Mutating a minibinder against a Clostridium Tad2 family protein

The target was a Thoeris anti-defense Tad2 family protein from Clostridium, with this sequence: MESLRFDEAFKELIDNKRTISRKAWLPSWDISYDEQNKEIIYFDGHGSQRWCPSHEDILATDWQIV

The starting binder had this sequence: SLKKELERRLEEVTQEAAQVQIDIKEDKDDPEFKSVSDNILGVKGIKGEELLELEGKDEEAYMNVLEEMINALESLIKELKELKAKKAQ

Predicted starting complex, target first:
Amino acid sequence: MESLRFDEAFKELIDNKRTISRKAWLPSWDISYDEQNKEIIYFDGHGSQRWCPSHEDILATDWQIV
Amino acid sequence: SLKKELERRLEEVTQEAAQVQIDIKEDKDDPEFKSVSDNILGVKGIKGEELLELEGKDEEAYMNVLEEMINALESLIKELKELKAKKAQ
Repeated sequence: MESLRFDEAFKELIDNKRTISRKAWLPSWDISYDEQNKEIIYFDGHGSQRWCPSHEDILATDWQIV
Repeated sequence: SLKKELERRLEEVTQEAAQVQIDIKEDKDDPEFKSVSDNILGVKGIKGEELLELEGKDEEAYMNVLEEMINALESLIKELKELKAKKAQ
């Protein structure tokens, strides 16, 4: 549970609107679902932008539910 | 390089799949939508594990799996979009 594959974390993001992040990321960085705009948002501690997954994120196994 | 281009395509397809899955979220209890959406998650899990195991060890196999994953996701995205359009009538 504490260390998830991308598909496992993404399922929680989509199905249950949970915020997810990688353990390797800075503590304020996360991915969340913006219900109002129906889009996935990446927050880097300063601003938000539409999430564009890298292949490294897709292959990562250090995903966690925030 | 071809590897980098395939990785970029995977990123694009993964993002497109995510958007389509979001677009059908209000109908997630529909068995047809759920089935296709679960298959997208399955492809990501299975192919993701294969890619992780091959990265840095067998570049040709890694790129073949990248292409397989991309093609599988594109097919499932098309199926999901067609299903959504059919139900919107």

All the structures and effects described here were computed from predicted models of the interface, and none was measured.

Round 1. The binder received E11R and E26K, both on helix 1. E11 had lain against target P53, S54 and H55, hydrogen-bonding to the backbone and side chain of H55, while E26 had formed a salt bridge with target K38. Put simply, the pair made the binder stick far less tightly in the prediction. No reliable pose emerged, and the starting design remained the running best. Either charge reversal could have been responsible, since arginine cannot accept hydrogen bonds as glutamate does, and lysine would repel K38.

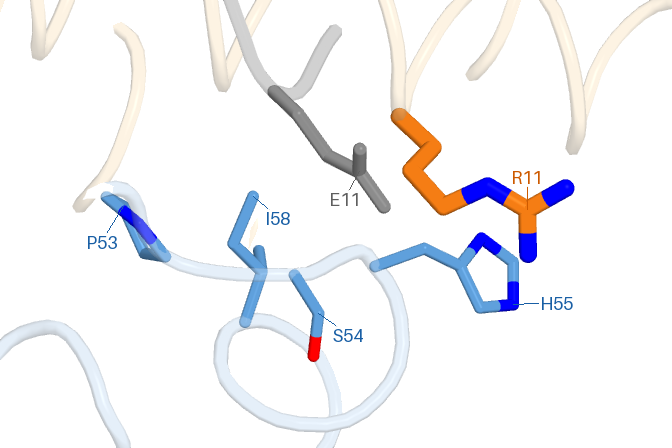
Binder mutation E11R beside target P53, S54, H55 and I58, with the old side chain gray, the new one orange and target residues blue. Only one of the repeated predictions is pictured each time, with dashes for its possible hydrogen bonds; only those that persist from model to model count as bonds in the text.

Round 2. K28E changed a helix 1 lysine that grazed target D15, and E49Y replaced a helix 2 glutamate salt-bridged to target R5. The variant's predicted affinity fell sharply, and it was discarded. Its placement was uncertain, but losing the charge pair with R5 and putting an acid near D15 were both plausible costs.

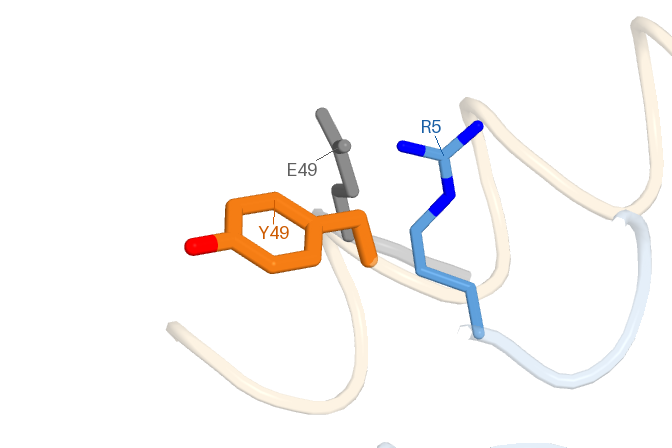
Binder E49Y near target R5, with the variant overlaid on the earlier design's pose.

Round 3. E11R, again at the contact with target H55, was paired with L41M, at a helix 2 leucine resting on target K11. With these in place, the model appeared to fall far short of the running best and gave no dependable pose. Two setbacks sharing E11R cast suspicion on the arginine, though neither isolated it.

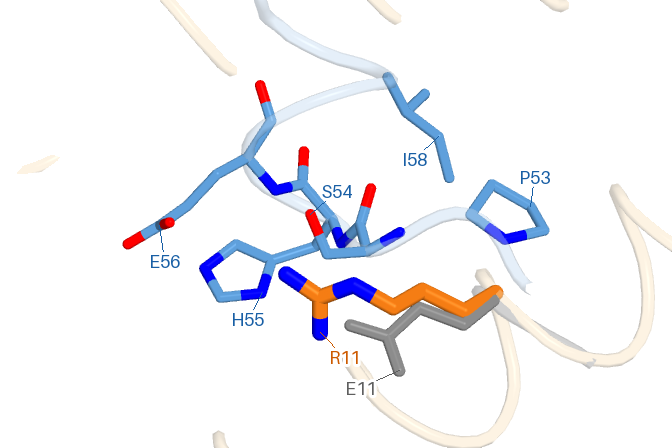
Binder E11R overlaid on the earlier design's pose, near target P53, S54, H55, E56 and I58.

Round 4. E7N altered a helix 1 glutamate that packed against target H55. Modeling suggested that the binder lost much of its affinity, so E7 stayed. The variant could not be positioned with confidence. Asparagine is shorter and neutral, so glutamate's reach or charge may have mattered beside the histidine.

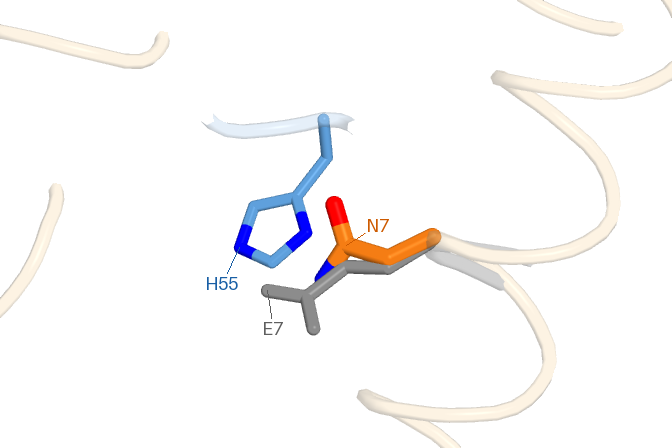
Binder E7N next to target H55, with the variant superposed on the earlier pose.

Round 5. E7M changed the same neighbor of target H55, while G45V added a side chain on helix 2 where glycine had just brushed target D7. Carrying both, the binder was expected to attach far less firmly, and they were dropped. No clear binding mode was found. Methionine has length but no charge, which fitted a role for the carboxylate of E7, although valine might also have crowded the target.

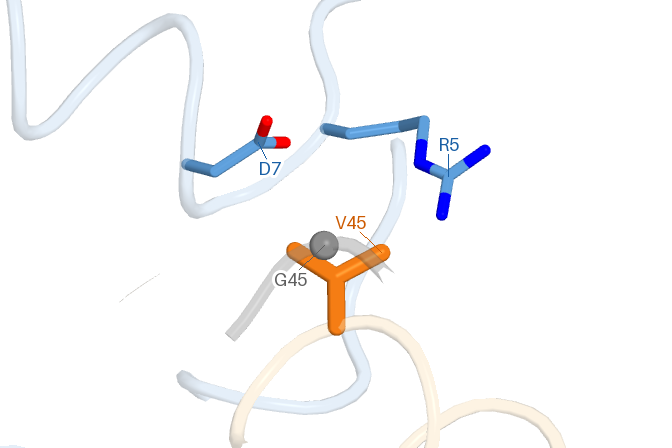
Binder G45V with target R5 and D7.

Round 6. E7N returned alongside G45N, at the binder positions bordering target H55 and D7, respectively. The predicted effect was a severe impairment, again without a trustworthy pose, and neither was kept. E7N had done comparable harm alone, so little could be said of G45N except that it offered no rescue.

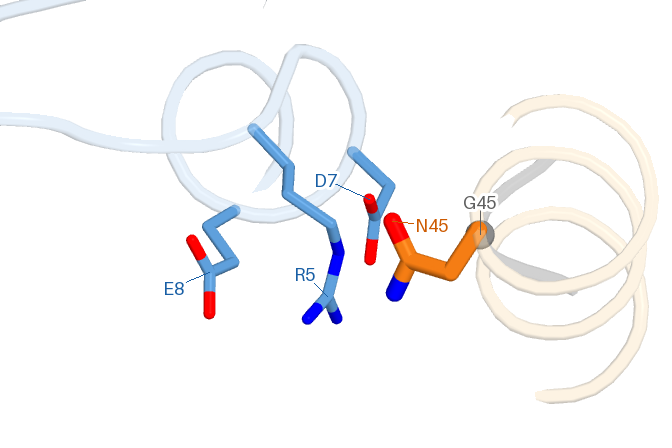
Binder G45N near target R5, D7 and E8, shown in the earlier design's pose.

Round 7. L10I swapped a helix 1 leucine that packed on target I58 for its isomer. In short, the binder was predicted to stick less tightly, and leucine was retained. The pose was unresolved. With size and hydrophobicity unchanged, shape was the likely issue, as isoleucine branches closer to the backbone and suits a helix less well.

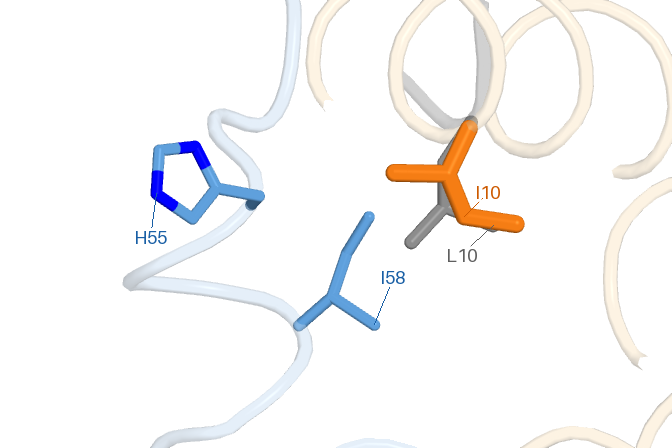
Binder L10I beside target H55 and I58.

Round 8. I22F and E26I came together on helix 1. I22 had nestled among target I14, Y33, K38 and I40, and E26 had paired with K38. The variant's computed affinity decreased steeply, and it was set aside with no convincing pose. The phenyl ring may have been too bulky for that niche, and isoleucine, like the earlier lysine, could not maintain the salt bridge.

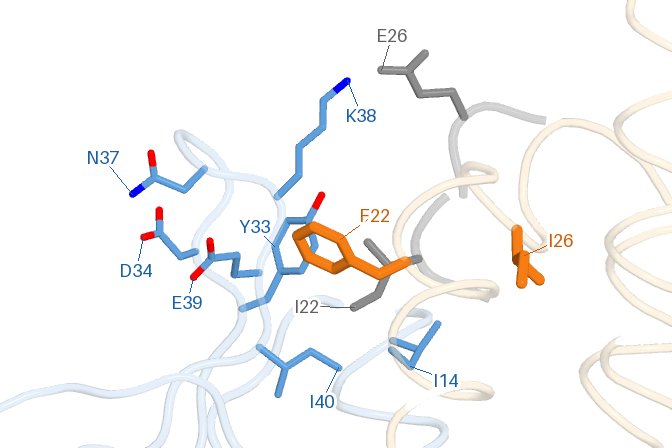
Binder I22F and E26I near target I14, Y33, K38 and I40.

Round 9. I22F, in the same niche, was combined with Q21L, at a glutamine that lightly touched target F10. With these two, the binder appeared in the model to trail the running best badly, and its position was ill defined. This added to the suspicion that phenylalanine overfilled the site, though Q21L could have contributed.

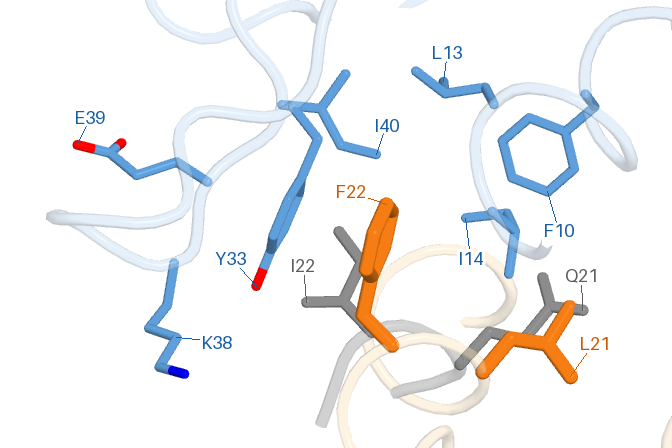
Binder I22F and Q21L with target F10, I14, Y33, K38 and I40.

Round 10. A18M lengthened a helix 1 alanine that packed on target F10, and G56D changed a binder loop glycine with no steady target contact. Modeling indicated a large gain in affinity, and this variant became the running best. M18 reached target F6, F10, W51 and P53, while D56 remained off the interface. Binder L10, Q21 and K25 gained packing on target L59, F10 and I14, respectively. Binder E11 and T14 lost touch with target P53, and binder Q15 lost a hydrogen bond to the target W51 backbone. The flexible, nonpolar methionine probably filled an aromatic-lined space that alanine left open, but its effect was not separated from that of G56D.

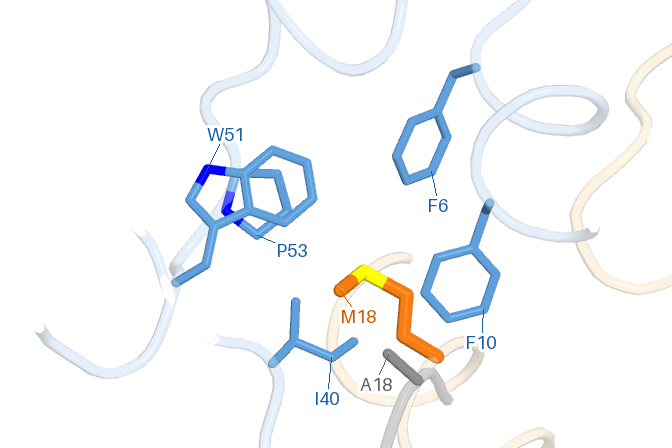
Binder A18M among target F6, F10, I40, W51 and P53.

Round 11. Y62M replaced a helix 3 tyrosine in marginal contact with target H55 and L59. Carrying it, the binder was predicted to hold on much less firmly, so tyrosine stayed. M62 made no consistent target contact. Binder L10 left target L59, and binder M18 traded target F6 for I40. These small shifts hardly explained so large a drop, and the ring may have been bracing the binder's own helices.

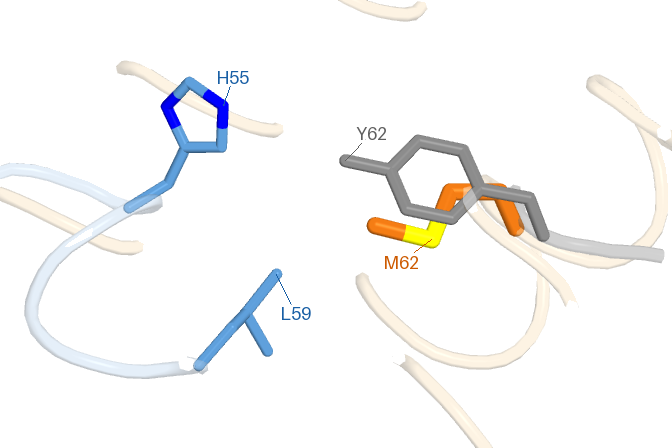
Binder Y62M near target H55 and L59.

Round 12. M18Q and K25Y were made on helix 1. M18 had packed on target F6, F10, W51 and P53. K25 had lain on target I14, hydrogen-bonded to its backbone and paired with target E35, despite the like charge of target K17 nearby. The computed verdict was a major impairment, and both were rejected. No firm pose was obtained. A polar amide probably suited the aromatic pocket poorly, and tyrosine gave up lysine's amino group, so either could have hurt.

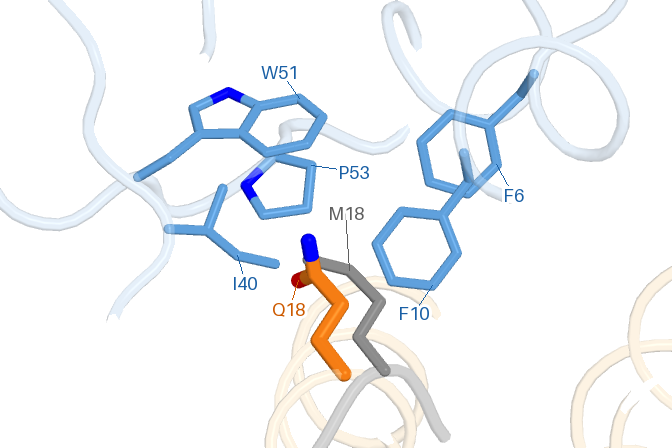
Binder M18Q amid target F6, F10, I40, W51 and P53.

Round 13. T14Y enlarged a helix 1 threonine that sat against target F6 and I58. Simply put, the modeled binder stuck less tightly, and the running best stood. Y14 touched the same two residues, but binder M18 lost target W51. The ring found no new partners and may have nudged the neighboring methionine out of place.

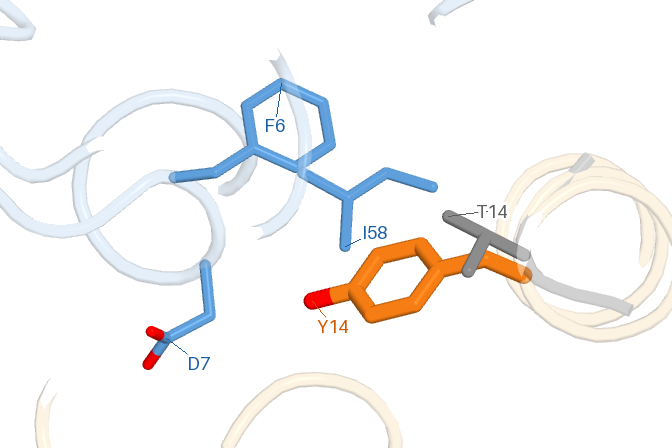
Binder T14Y with target F6, D7 and I58.

Round 14. K28L and K44A removed two binder lysines. K28 had skimmed target D15, and K44, on helix 2, had no steady target contact in the running best. The variant's predicted affinity increased, and both mutations were carried forward. L28 made no lasting contact, and A44 only grazed target D7. Binder M18 gained target I40, and binder E49 recovered its packing and salt bridge with target R5. Contacts from binder L10, K25 and L41 to target L59, E35 and D7, respectively, were lost. The benefit seemed indirect, perhaps a slight reseating of the helices, and could not be assigned to either mutation.

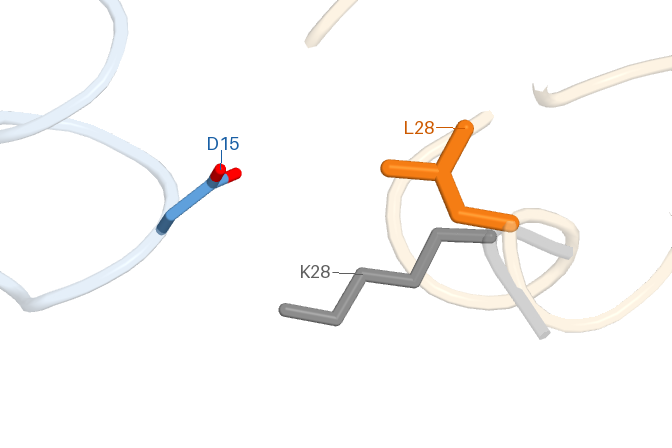
Binder K28L near target D15.

Round 15. A44W put a large aromatic side chain where alanine had scarcely reached target D7. With tryptophan in place, the binder was predicted to outbind the running best, and it took over that role. W44 packed on target F6, D7 and F10. Binder L41 regained target D7, while binder M18 let go of target F6. The broad indole probably covered the two phenylalanines better than either alanine or the original lysine could.

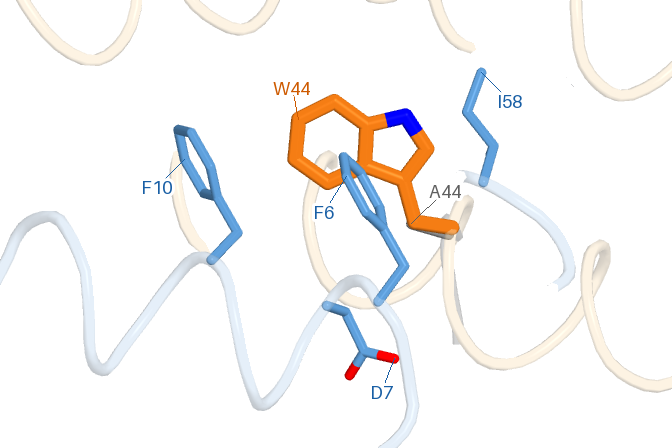
Binder A44W with target F6, D7, F10 and I58.

Round 16. T14P and Q15A changed adjacent helix 1 residues. T14 had packed on target F6 and I58, while Q15 lay against target C52 and was again hydrogen-bonded to the target W51 backbone. Modeling pointed to a heavy loss of affinity, and the pair was abandoned. No credible pose remained. Proline probably distorted the helix, and alanine could not supply the hydrogen bond, but their shares were unknown.

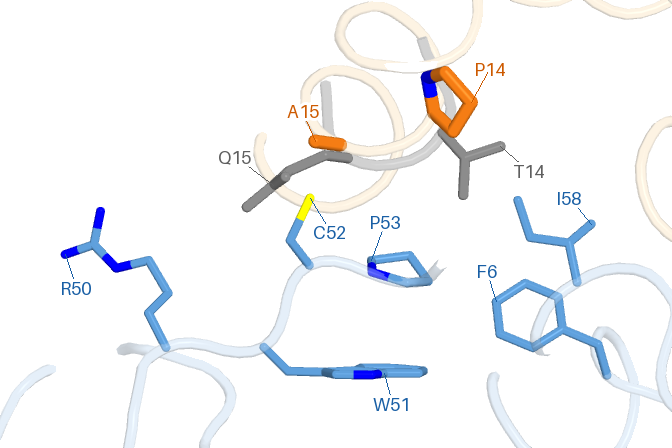
Binder T14P and Q15A near target F6, W51, C52, P53 and I58.

Round 17. The mutations were E11I and L41E. Binder E11 had packed on target S54 and H55, hydrogen-bonding to the histidine's backbone and side chain, and binder L41 had rested on target D7 and K11. Carrying these, the binder was expected to attach much more weakly, and neither was adopted. I11 kept the packing without the hydrogen bonds, E41 made only glancing contact with its two partners, and binder M18 lost target I40. Isoleucine, like arginine, presumably could not stand in for the carboxylate, and an acid beside target D7 may have added to the cost.

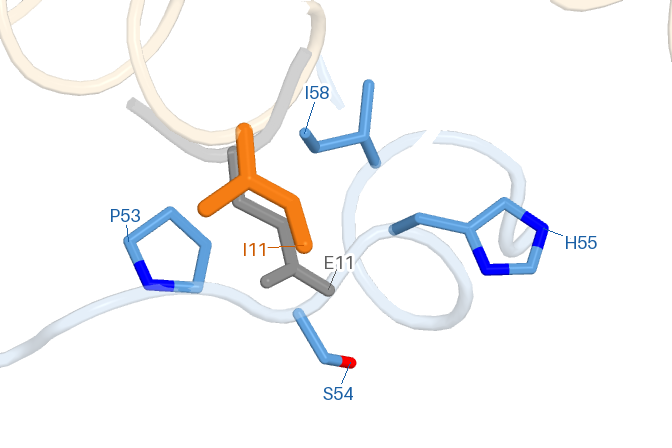
Binder E11I beside target P53, S54, H55 and I58.

The best design overall came from round 15 and differed from the start by A18M, K28L, K44W and G56D. Its interface was modeled with confidence, and its predicted binding was far better than the starting design's. Its sequence was: SLKKELERRLEEVTQEAMQVQIDIKEDLDDPEFKSVSDNILGVWGIKGEELLELEDKDEEAYMNVLEEMINALESLIKELKELKAKKAQ

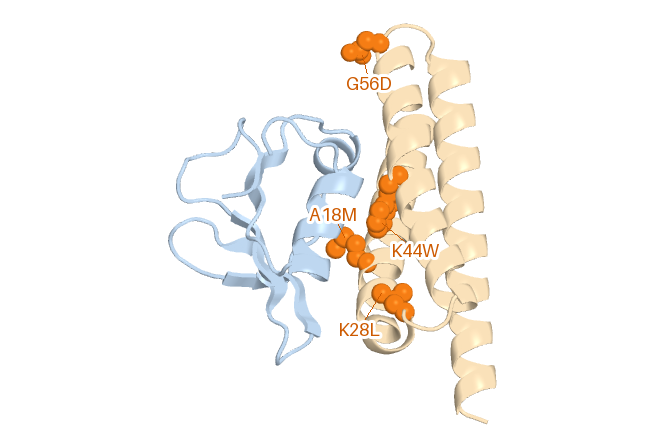
The final complex, with the target pale blue, the binder pale orange and side chains that differ from the start as orange spheres.

For this target, the predictions favored nonpolar cover over the surface around its F6, F10, I40 and W51, supplied by a flexible methionine at binder position 18 and a broad tryptophan at 44. Around these, they favored keeping binder L10 and the small T14 against target I58, binder I22 in the niche by target Y33, and binder L41 on target D7 and K11. Binder Y62 was also worth keeping despite its slight contact.

The preferred polar contacts were glutamates at binder 7 and 11 beside target H55, a glutamate at 49 for target R5, and hydrogen bonds from binder Q15 and K25 to the target backbone at W51 and I14. The predictions argued most directly against binder E7N, L10I, T14Y and Y62M, each tried alone. On the weaker evidence of paired mutations, they also discouraged removing the binder's acids at 11, 26 or 49, or placing a proline at 14, a polar residue at 18 or an aromatic ring at 22.